The surface that this minibinder covers on bacterial ribose 5-phosphate isomerase B runs from a short strand, through an exposed loop, to a neighbouring helix. It mixes hydrophobic and aromatic side chains with acidic and basic ones. All binding predictions here, structures and outcomes alike, come from computation rather than measurement.

Target sequence: MKIAIAADHAAFDMKNELVAFLRESGNQVDDLGPFSADRVDYPDFAARACARVADKSVHRVVLVCGSGIGMAMSANKISGCRAVVAHNSWEAEMARRHNDANVICFGSRSMGIDVVKQSLAVFIATEFDGGRHTGRVAKMSKLDGSAISDVPGE

Starting binder, 79 residues: GPDDSDDELRKIYQILAAAYFKSKRNPKDKKDRKIAKKLDKLLKRLEKYFRKNGDKGSSPSPDELFTEDEKRLIRKFRQ

Predicted structure:
Amino acid sequence: MKIAIAADHAAFDMKNELVAFLRESGNQVDDLGPFSADRVDYPDFAARACARVADKSVHRVVLVCGSGIGMAMSANKISGCRAVVAHNSWEAEMARRHNDANVICFGSRSMGIDVVKQSLAVFIATEFDGGRHTGRVAKMSKLDGSAISDVPGE
Amino acid sequence: GPDDSDDELRKIYQILAAAYFKSKRNPKDKKDRKIAKKLDKLLKRLEKYFRKNGDKGSSPSPDELFTEDEKRLIRKFRQ
């Protein structure tokens, strides 16, 4: 599978471990950085990585920061991206099966590497169920503009 | 050494990625859209290079990977 991965400086080491893990599992991995522990602005890295799934040059995006939360918030502002913070393999599976998530986020300070690797493996291997979930995902995707236009005075 | 070129390319990547995000702030500006397209091409070239070569071995210098026009653009963002 084609995968892009990015982090902030707090998650630099976890990013490198996940790159190795994904490559050992037979995936094509584009490491989008950072490439040192120097301070970076994580929304820039989220935007770059998410552009790769939005333009379909990769199938999945992995984002890592201290908690994963800021990365998910940034990713969900980008059209075509559906990001989840997954704390375990069950959440990673459901995000794929029911929500067609294409971005998974982890926290280097809040999550253990073994649980992260387990969740990531499930996220990569799990297909979208389709069926009744397709219409719900389509409605979710339309919220970018419809919530603003449907609210008087906003 | 051989790893010095990889470190330089990674530093260039981070600078260009930040510039790319800045160029997306004003989506109606023609100059910014044109800059964003140039930066996307350079970023994808570096991303492909890093994927194929990883963190190991020798790599081309910026002089070998980029045109003179591209090197001029990179220098602008390094300041």

The binder meets this surface with its first two helices. From helix 1, R10 and Y13 lie against target F35, with Y13 also reaching L32, while Q14 meets target P34 and F45, and F21 rests on target D44 and A47. From helix 2, L43 leans on target R48, E47 on L32 and F50 on F35. Salt bridges join binder D40 to target R48, binder E47 to R48 and R52, binder K44 to D55, and binder R51 to D30. Every mutation below is in the binder, and each trial is built on and compared with the best design so far, initially this one.

Trial 1, A18R+D40W, is inferior by the score. Binder A18 only grazes target D44, whereas D40 pairs with target R48. The variant cannot be placed reliably, so its contacts are unknown. Tryptophan cannot supply the lost negative charge, and arginine may be too long for position 18, but the two effects cannot be separated.

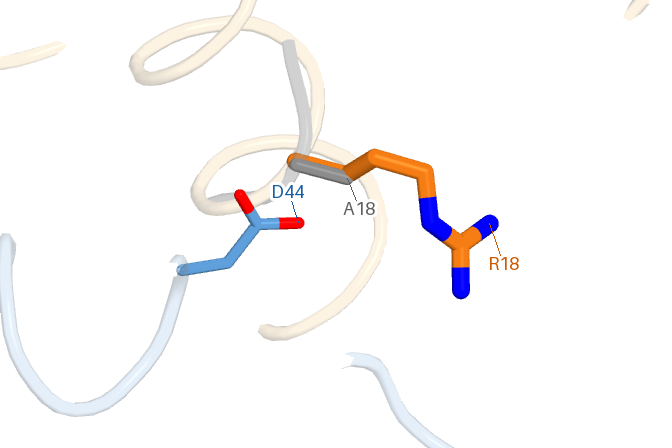
A18R beside target D44, with the variant laid onto the earlier pose; in the close-ups the old side chain is gray, the new one orange and target residues blue. Throughout, dashed lines are the polar contacts of just the one model drawn; the description keeps to bonds found in a majority of the models.

With R10A+N53E in trial 2, the modelled interface deteriorates. Alanine shortens the side chain that lies against target F35, and glutamate adds a charge in a binder loop that has no lasting contact with the target. No dependable pose emerges to show which change matters.

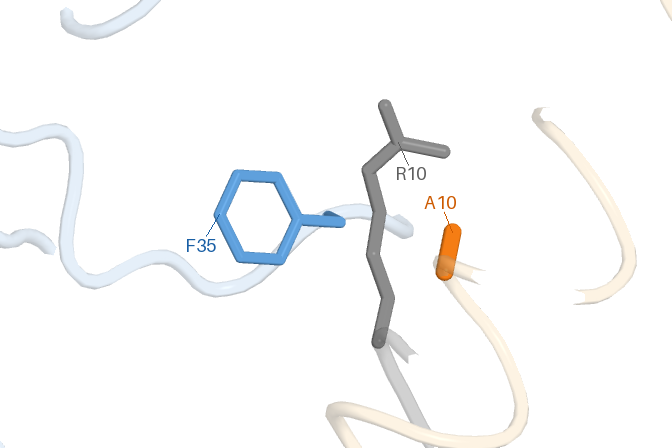
R10A next to target F35.

Trial 3 makes R10K+E47I and is expected to reduce affinity. Lysine preserves the charge and much of the length at position 10. Isoleucine is the more drastic change, since it might still touch target L32 but cannot form the salt bridges of E47 to target R48 and R52. That loss is a plausible cause, although the variant's position on the target is uncertain.

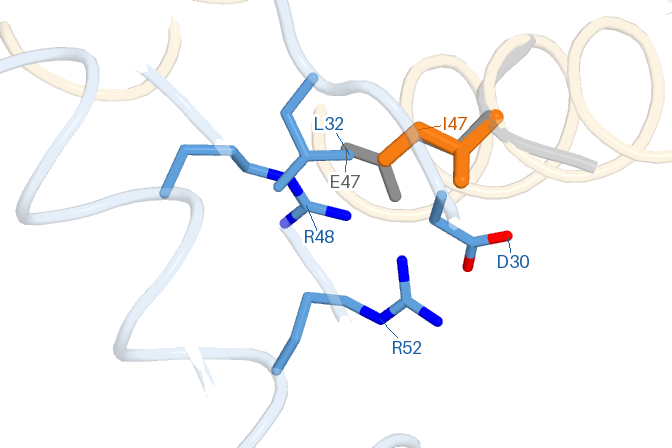
E47I with target D30, L32, R48 and R52, the variant laid onto the earlier pose.

In trial 4, Q14R+A18I+Y20L proves inferior by the score. All three sit in helix 1, where Q14 rests against target P34 and F45, A18 brushes target D44, and Y20 lightly meets target R48 and A51. The larger residues at 14 and 18 could crowd this face of the helix, but without a trustworthy pose that remains a conjecture.

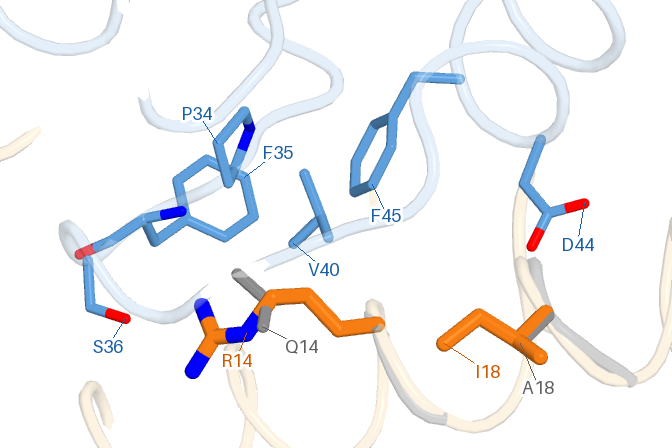
Q14R and A18I among target P34, F35, S36, V40, D44 and F45, the variant laid onto the earlier pose.

Y13L alone makes up trial 5, and the modelled interface deteriorates. The binder's tyrosine spans target L32 and F35, and with leucine in its place the prediction finds no settled arrangement. Because the mutation is isolated, it suggests that hydrophobicity is not enough here and that the reach or shape of the aromatic side chain matters.

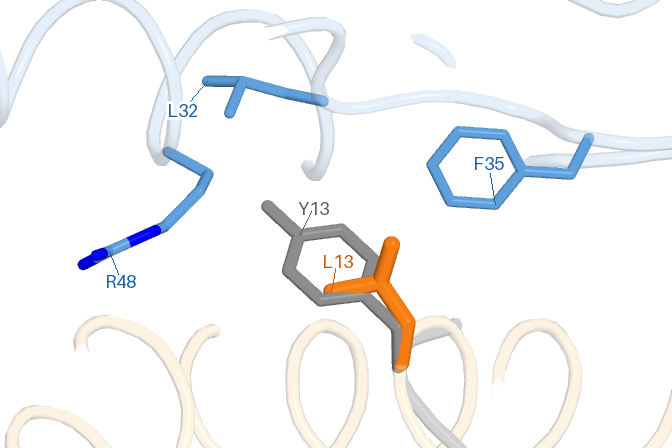
Y13L with target L32, F35 and R48, the variant laid onto the earlier pose.

Trial 6, D3E+R10A+F21T, is far superior by the score and becomes the best design so far. Binder residue 3 stays out of steady contact, and A10 still touches target F35. At position 21, a phenyl ring resting on target D44 and A47 gives way to a threonine that hydrogen bonds to D44, and a small hydroxyl-bearing residue is a more natural partner for a carboxylate.

Other contacts adjust as well. Binder Y13 gains a hydrogen bond to the backbone of target L32 and reaches F45, and Q14 meets target V40, while binder K44 loses its salt bridge to D55 and R51 leaves Q28. Helix 1 may seat better once two bulky side chains are gone, though no single mutation can take the credit. R10A also appears in the inferior trial 2, so its accompanying mutations evidently matter.

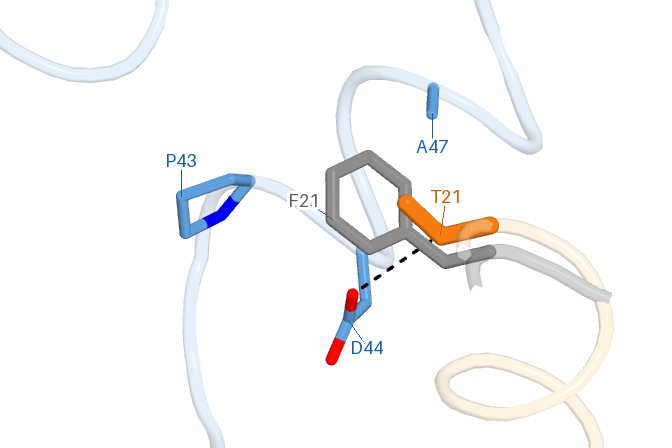
F21T beside target P43, D44 and A47.

Y13L+L43D, in trial 7, is expected to reduce affinity sharply. Leucine at 13 cannot make the tyrosine's hydrogen bond to target L32 and offers less surface to L32, F35 and F45. Aspartate at 43 might seem a good match for target R48, but it removes the hydrophobic side chain that leans on that arginine. The pose is unresolved, and the outcome agrees with that of Y13L alone.

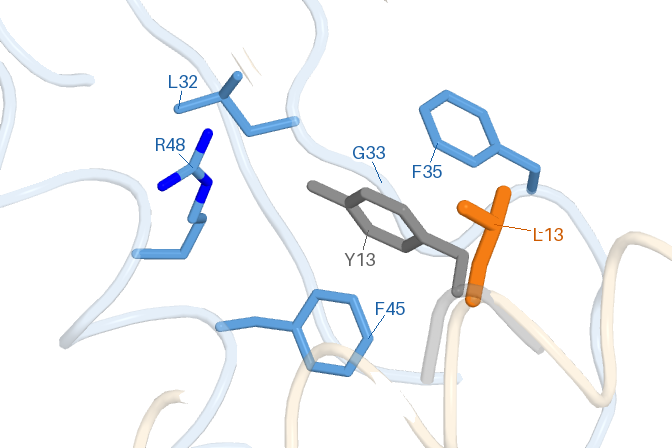
Y13L with target L32, G33, F35, F45 and R48, the variant laid onto the earlier pose.

The modelled interface deteriorates greatly with A10N+A18I+D40F in trial 8. These place a polar amide by target F35, a branched side chain by target D44, and an uncharged ring where binder D40 pairs with target R48. No reliable complex is predicted. As in trial 1, enlarging residue 18 coincides with removing the acid at 40, so the two remain confounded.

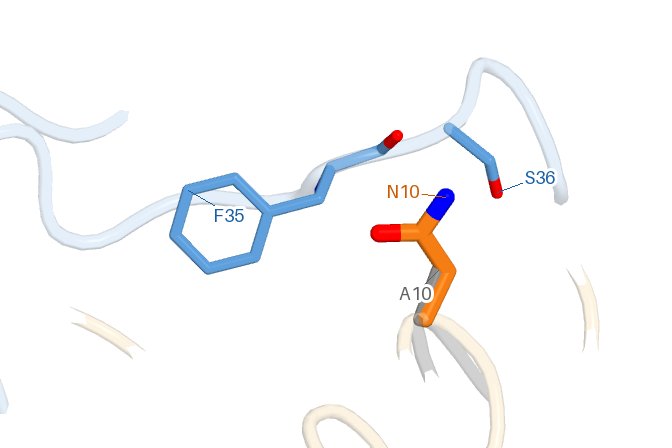
A10N near target F35 and S36, the variant laid onto the earlier pose.

Trial 9 introduces A10M+K44Y and is far inferior by the score. Binder A10 sits against target F35, while K44 by now only skims target R48. Methionine could in principle suit a phenyl ring, and tyrosine an arginine, yet the variant has no well-defined pose. The earlier contacts do not explain the size of the loss.

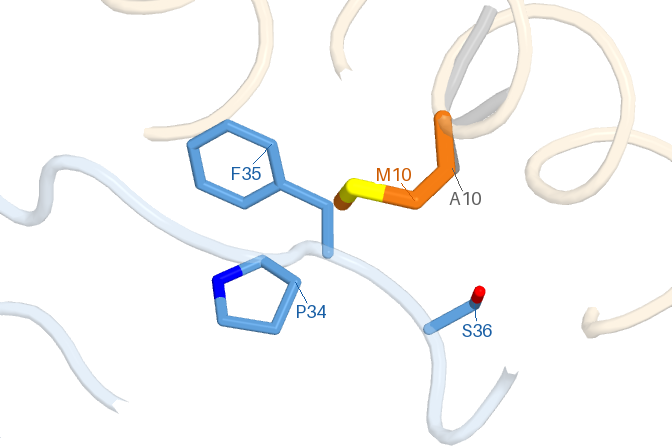
A10M near target P34, F35 and S36, the variant laid onto the earlier pose.

A large reduction in affinity is expected from Y13M+E47V in trial 10. Both original residues touch target L32, with Y13 also bonding to its backbone and E47 pairing with target R48. The replacements keep hydrophobic character but can make neither polar interaction, which may be why the binder's placement becomes uncertain.

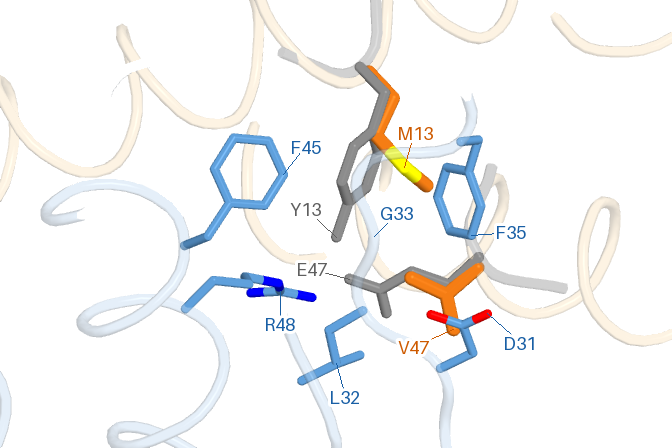
Y13M and E47V with target D31, L32, G33, F35, F45 and R48, the variant laid onto the earlier pose.

In trial 11, Q14S improves the modelled interface and is carried forward. In the preceding design, the glutamine hydrogen bonds to the backbone of target R39 and lies against V40, whereas serine makes only light contact with target P34, V40 and F45. The contacts alone do not account for the gain. One possibility is that a small residue fits beside the target loop more easily, which outweighs the lost hydrogen bond.

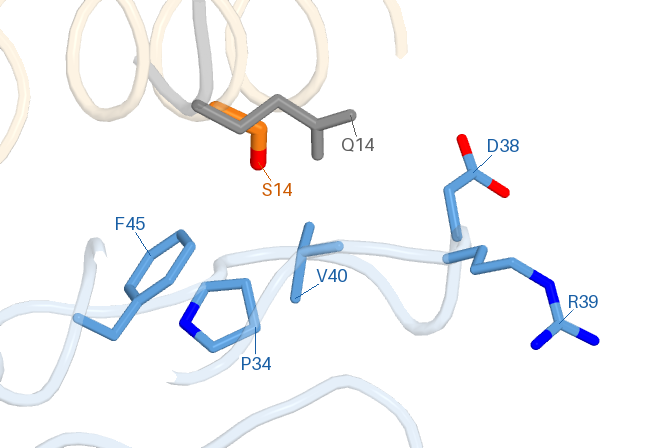
Q14S among target P34, D38, R39, V40 and F45.

A18P, the sole mutation of trial 12, is far inferior by the score. Proline presses more closely on target D44 than alanine does, and the binder shifts. Binder Y20 settles against target R48 and A51, but Y13 and A17 both lose target F45, and the hydrogen bond of T21 moves from the side chain of D44 to its backbone. Proline lacks the amide hydrogen that a helix needs, so distortion of helix 1 is a likely cause.

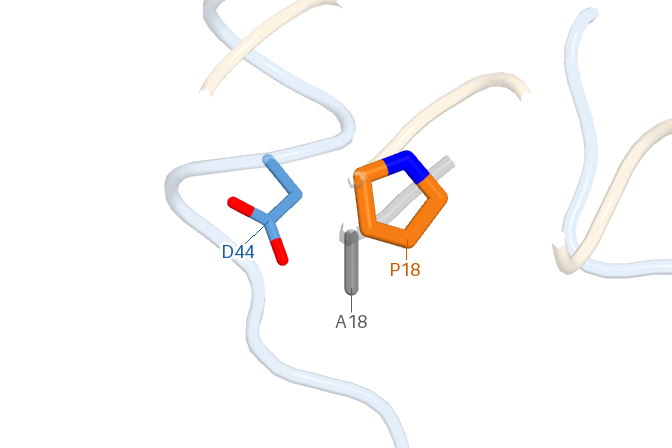
A18P beside target D44.

Trial 13, K44R+F77L, is expected to enhance affinity, and both mutations are kept. Where the lysine skims target R48, the arginine lies close to both R48 and R52, an apparently unfavourable meeting of like charges. Position 77, in helix 3, has no steady target contact before or after, and binder E47 loses a contact with target F35. These contacts do not explain the improvement, which could arise within the binder itself.

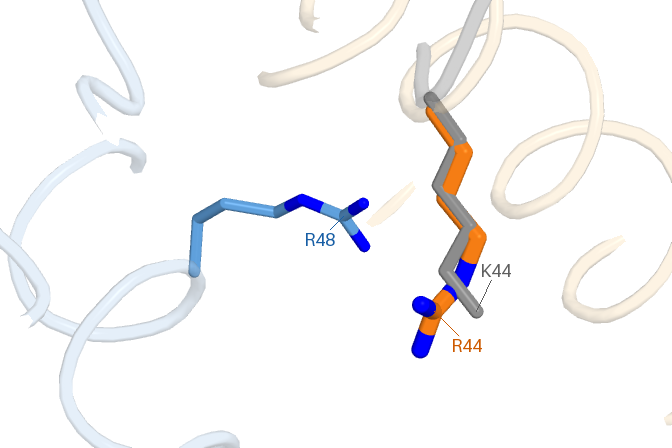
K44R next to target R48.

With A17V+R51N in trial 14, the modelled interface improves, giving a new best design so far. Valine keeps the contact of A17 with target F45 and extends it to D44, against which binder T21 now also rests. Binder R51, which at this stage only grazes target R23, becomes an asparagine that hydrogen bonds to R23 and to the backbone of D31 while lying against D30 and D31. A neutral amide plausibly suits this patch of mixed charge, and valine may fill spare room, but their contributions are not separated. The gain comes even though binder D7 moves near the like-charged target D38.

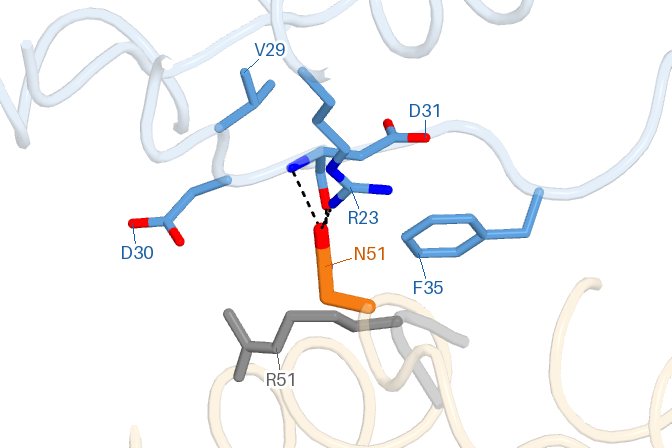
R51N with target R23, V29, D30, D31 and F35.

Trial 15, A10T+Y13F, is inferior by the score. Threonine still touches target F35, phenylalanine retains the contacts with target L32, F35 and F45, and binder Y20 comes against target R48. What disappears is the hydrogen bond from residue 13 to the L32 backbone. This points to a role for the tyrosine hydroxyl, although threonine at 10 may share responsibility.

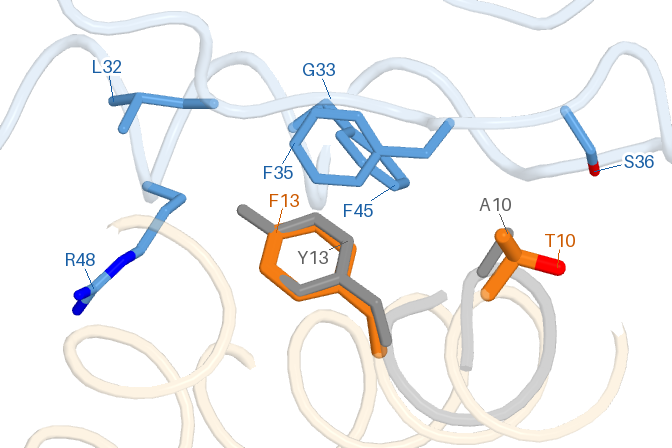
Y13F and A10T with target L32, G33, F35, S36, F45 and R48.

V17A+E47R, in trial 16, makes the modelled interface deteriorate severely. The binder adopts a different pose, in which R47 pairs with target E93 and lies against V122, and A17 just reaches target A125. Reversing the charge that faces target R48, while trimming the contact with D44 and F45, probably makes the original site unattractive. The new salt bridge does not compensate.

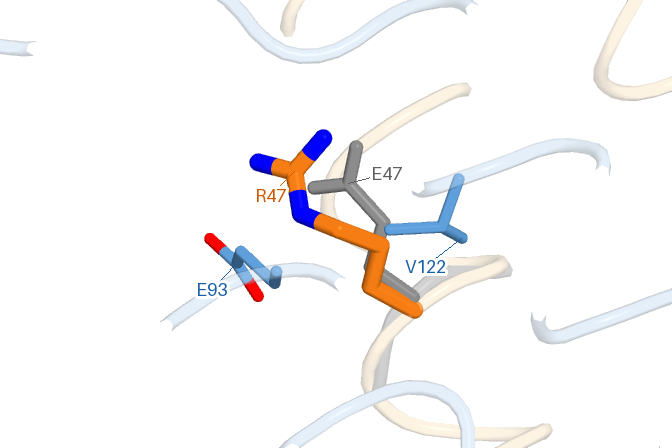
E47R with target E93 and V122, the old binder laid onto the new pose.

Trial 17 combines A10D+L43E and is expected to reduce affinity substantially. Aspartate puts a charge against the ring of target F35, in a loop that also carries the acidic D38, and glutamate replaces the leucine lying along target R48. No credible pose results. As in trial 7, an acid at 43 fails to yield a better design, although neither trial tests it alone.

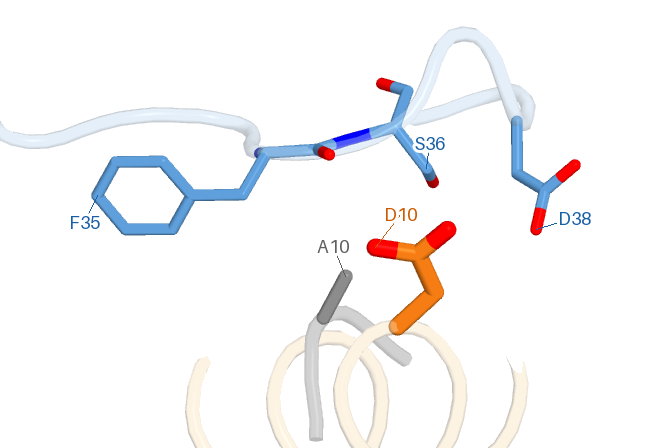
A10D near target F35, S36 and D38, the variant laid onto the earlier pose.

In trial 18, Y13A+D40S+E47T is far inferior by the score. Alanine removes the ring and hydroxyl that engage target L32, F35 and F45, while serine and threonine remove the acids paired with target R48. With both aromatic and electrostatic anchors gone, it is unsurprising that the prediction cannot locate the binder with any certainty.

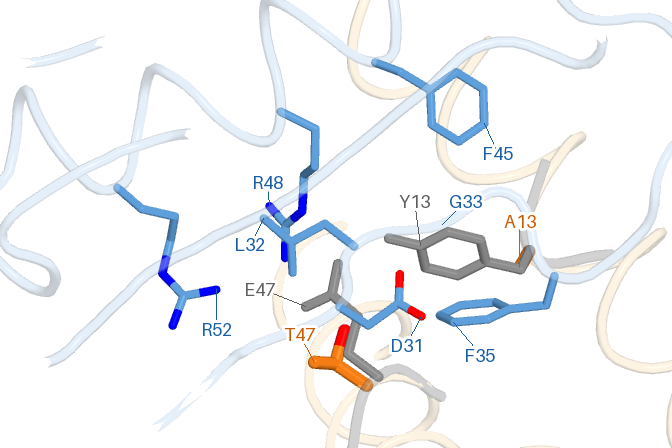
E47T and Y13A with target D31, L32, G33, F35, F45, R48 and R52, the variant laid onto the earlier pose.

The best design overall is that of trial 14, which carries D3E+R10A+Q14S+A17V+F21T+K44R+R51N+F77L. It is far superior to the start by the score, and its interface is predicted with confidence.

Final binder: GPEDSDDELAKIYSILVAAYTKSKRNPKDKKDRKIAKKLDKLLRRLEKYFNKNGDKGSSPSPDELFTEDEKRLIRKLRQ

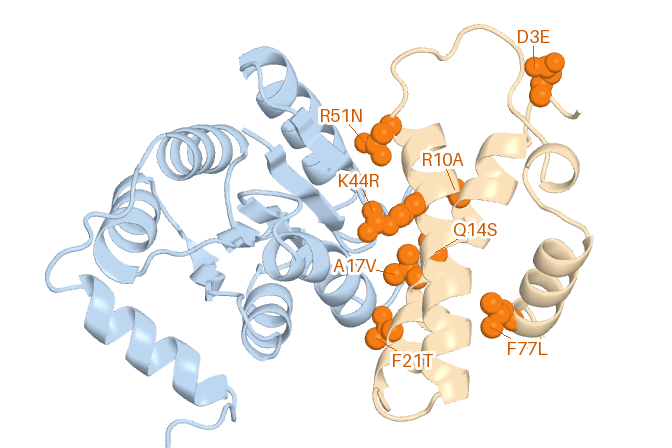
The whole final complex, with the target pale blue, the binder pale orange and side chains that differ from the start as orange spheres.

Against this target, the predictions favour a tyrosine at binder position 13, with its ring against target L32, F35 and F45 and a hydrogen bond to the L32 backbone. Binder A10 and F50 complete the cover of F35. Along the rest of helix 1 they favour compact side chains: serine at 14, valine at 17 against target D44 and F45, alanine at 18, and threonine at 21 to bond with D44. On helix 2, they favour acids at 40 and 47 and a leucine at 43 around target R48, with a neutral amide at 51 for target R23 and D31.

The changes to avoid, by the same predictions, are replacing Y13, putting proline at 18, and removing or reversing the charges that pair with target R48. Moving away from alanine at 10, enlarging residue 18 and placing an acid at 43 also look unfavourable. Only Y13L, Q14S and A18P are tested alone, so the other preferences are inferences from combined mutations.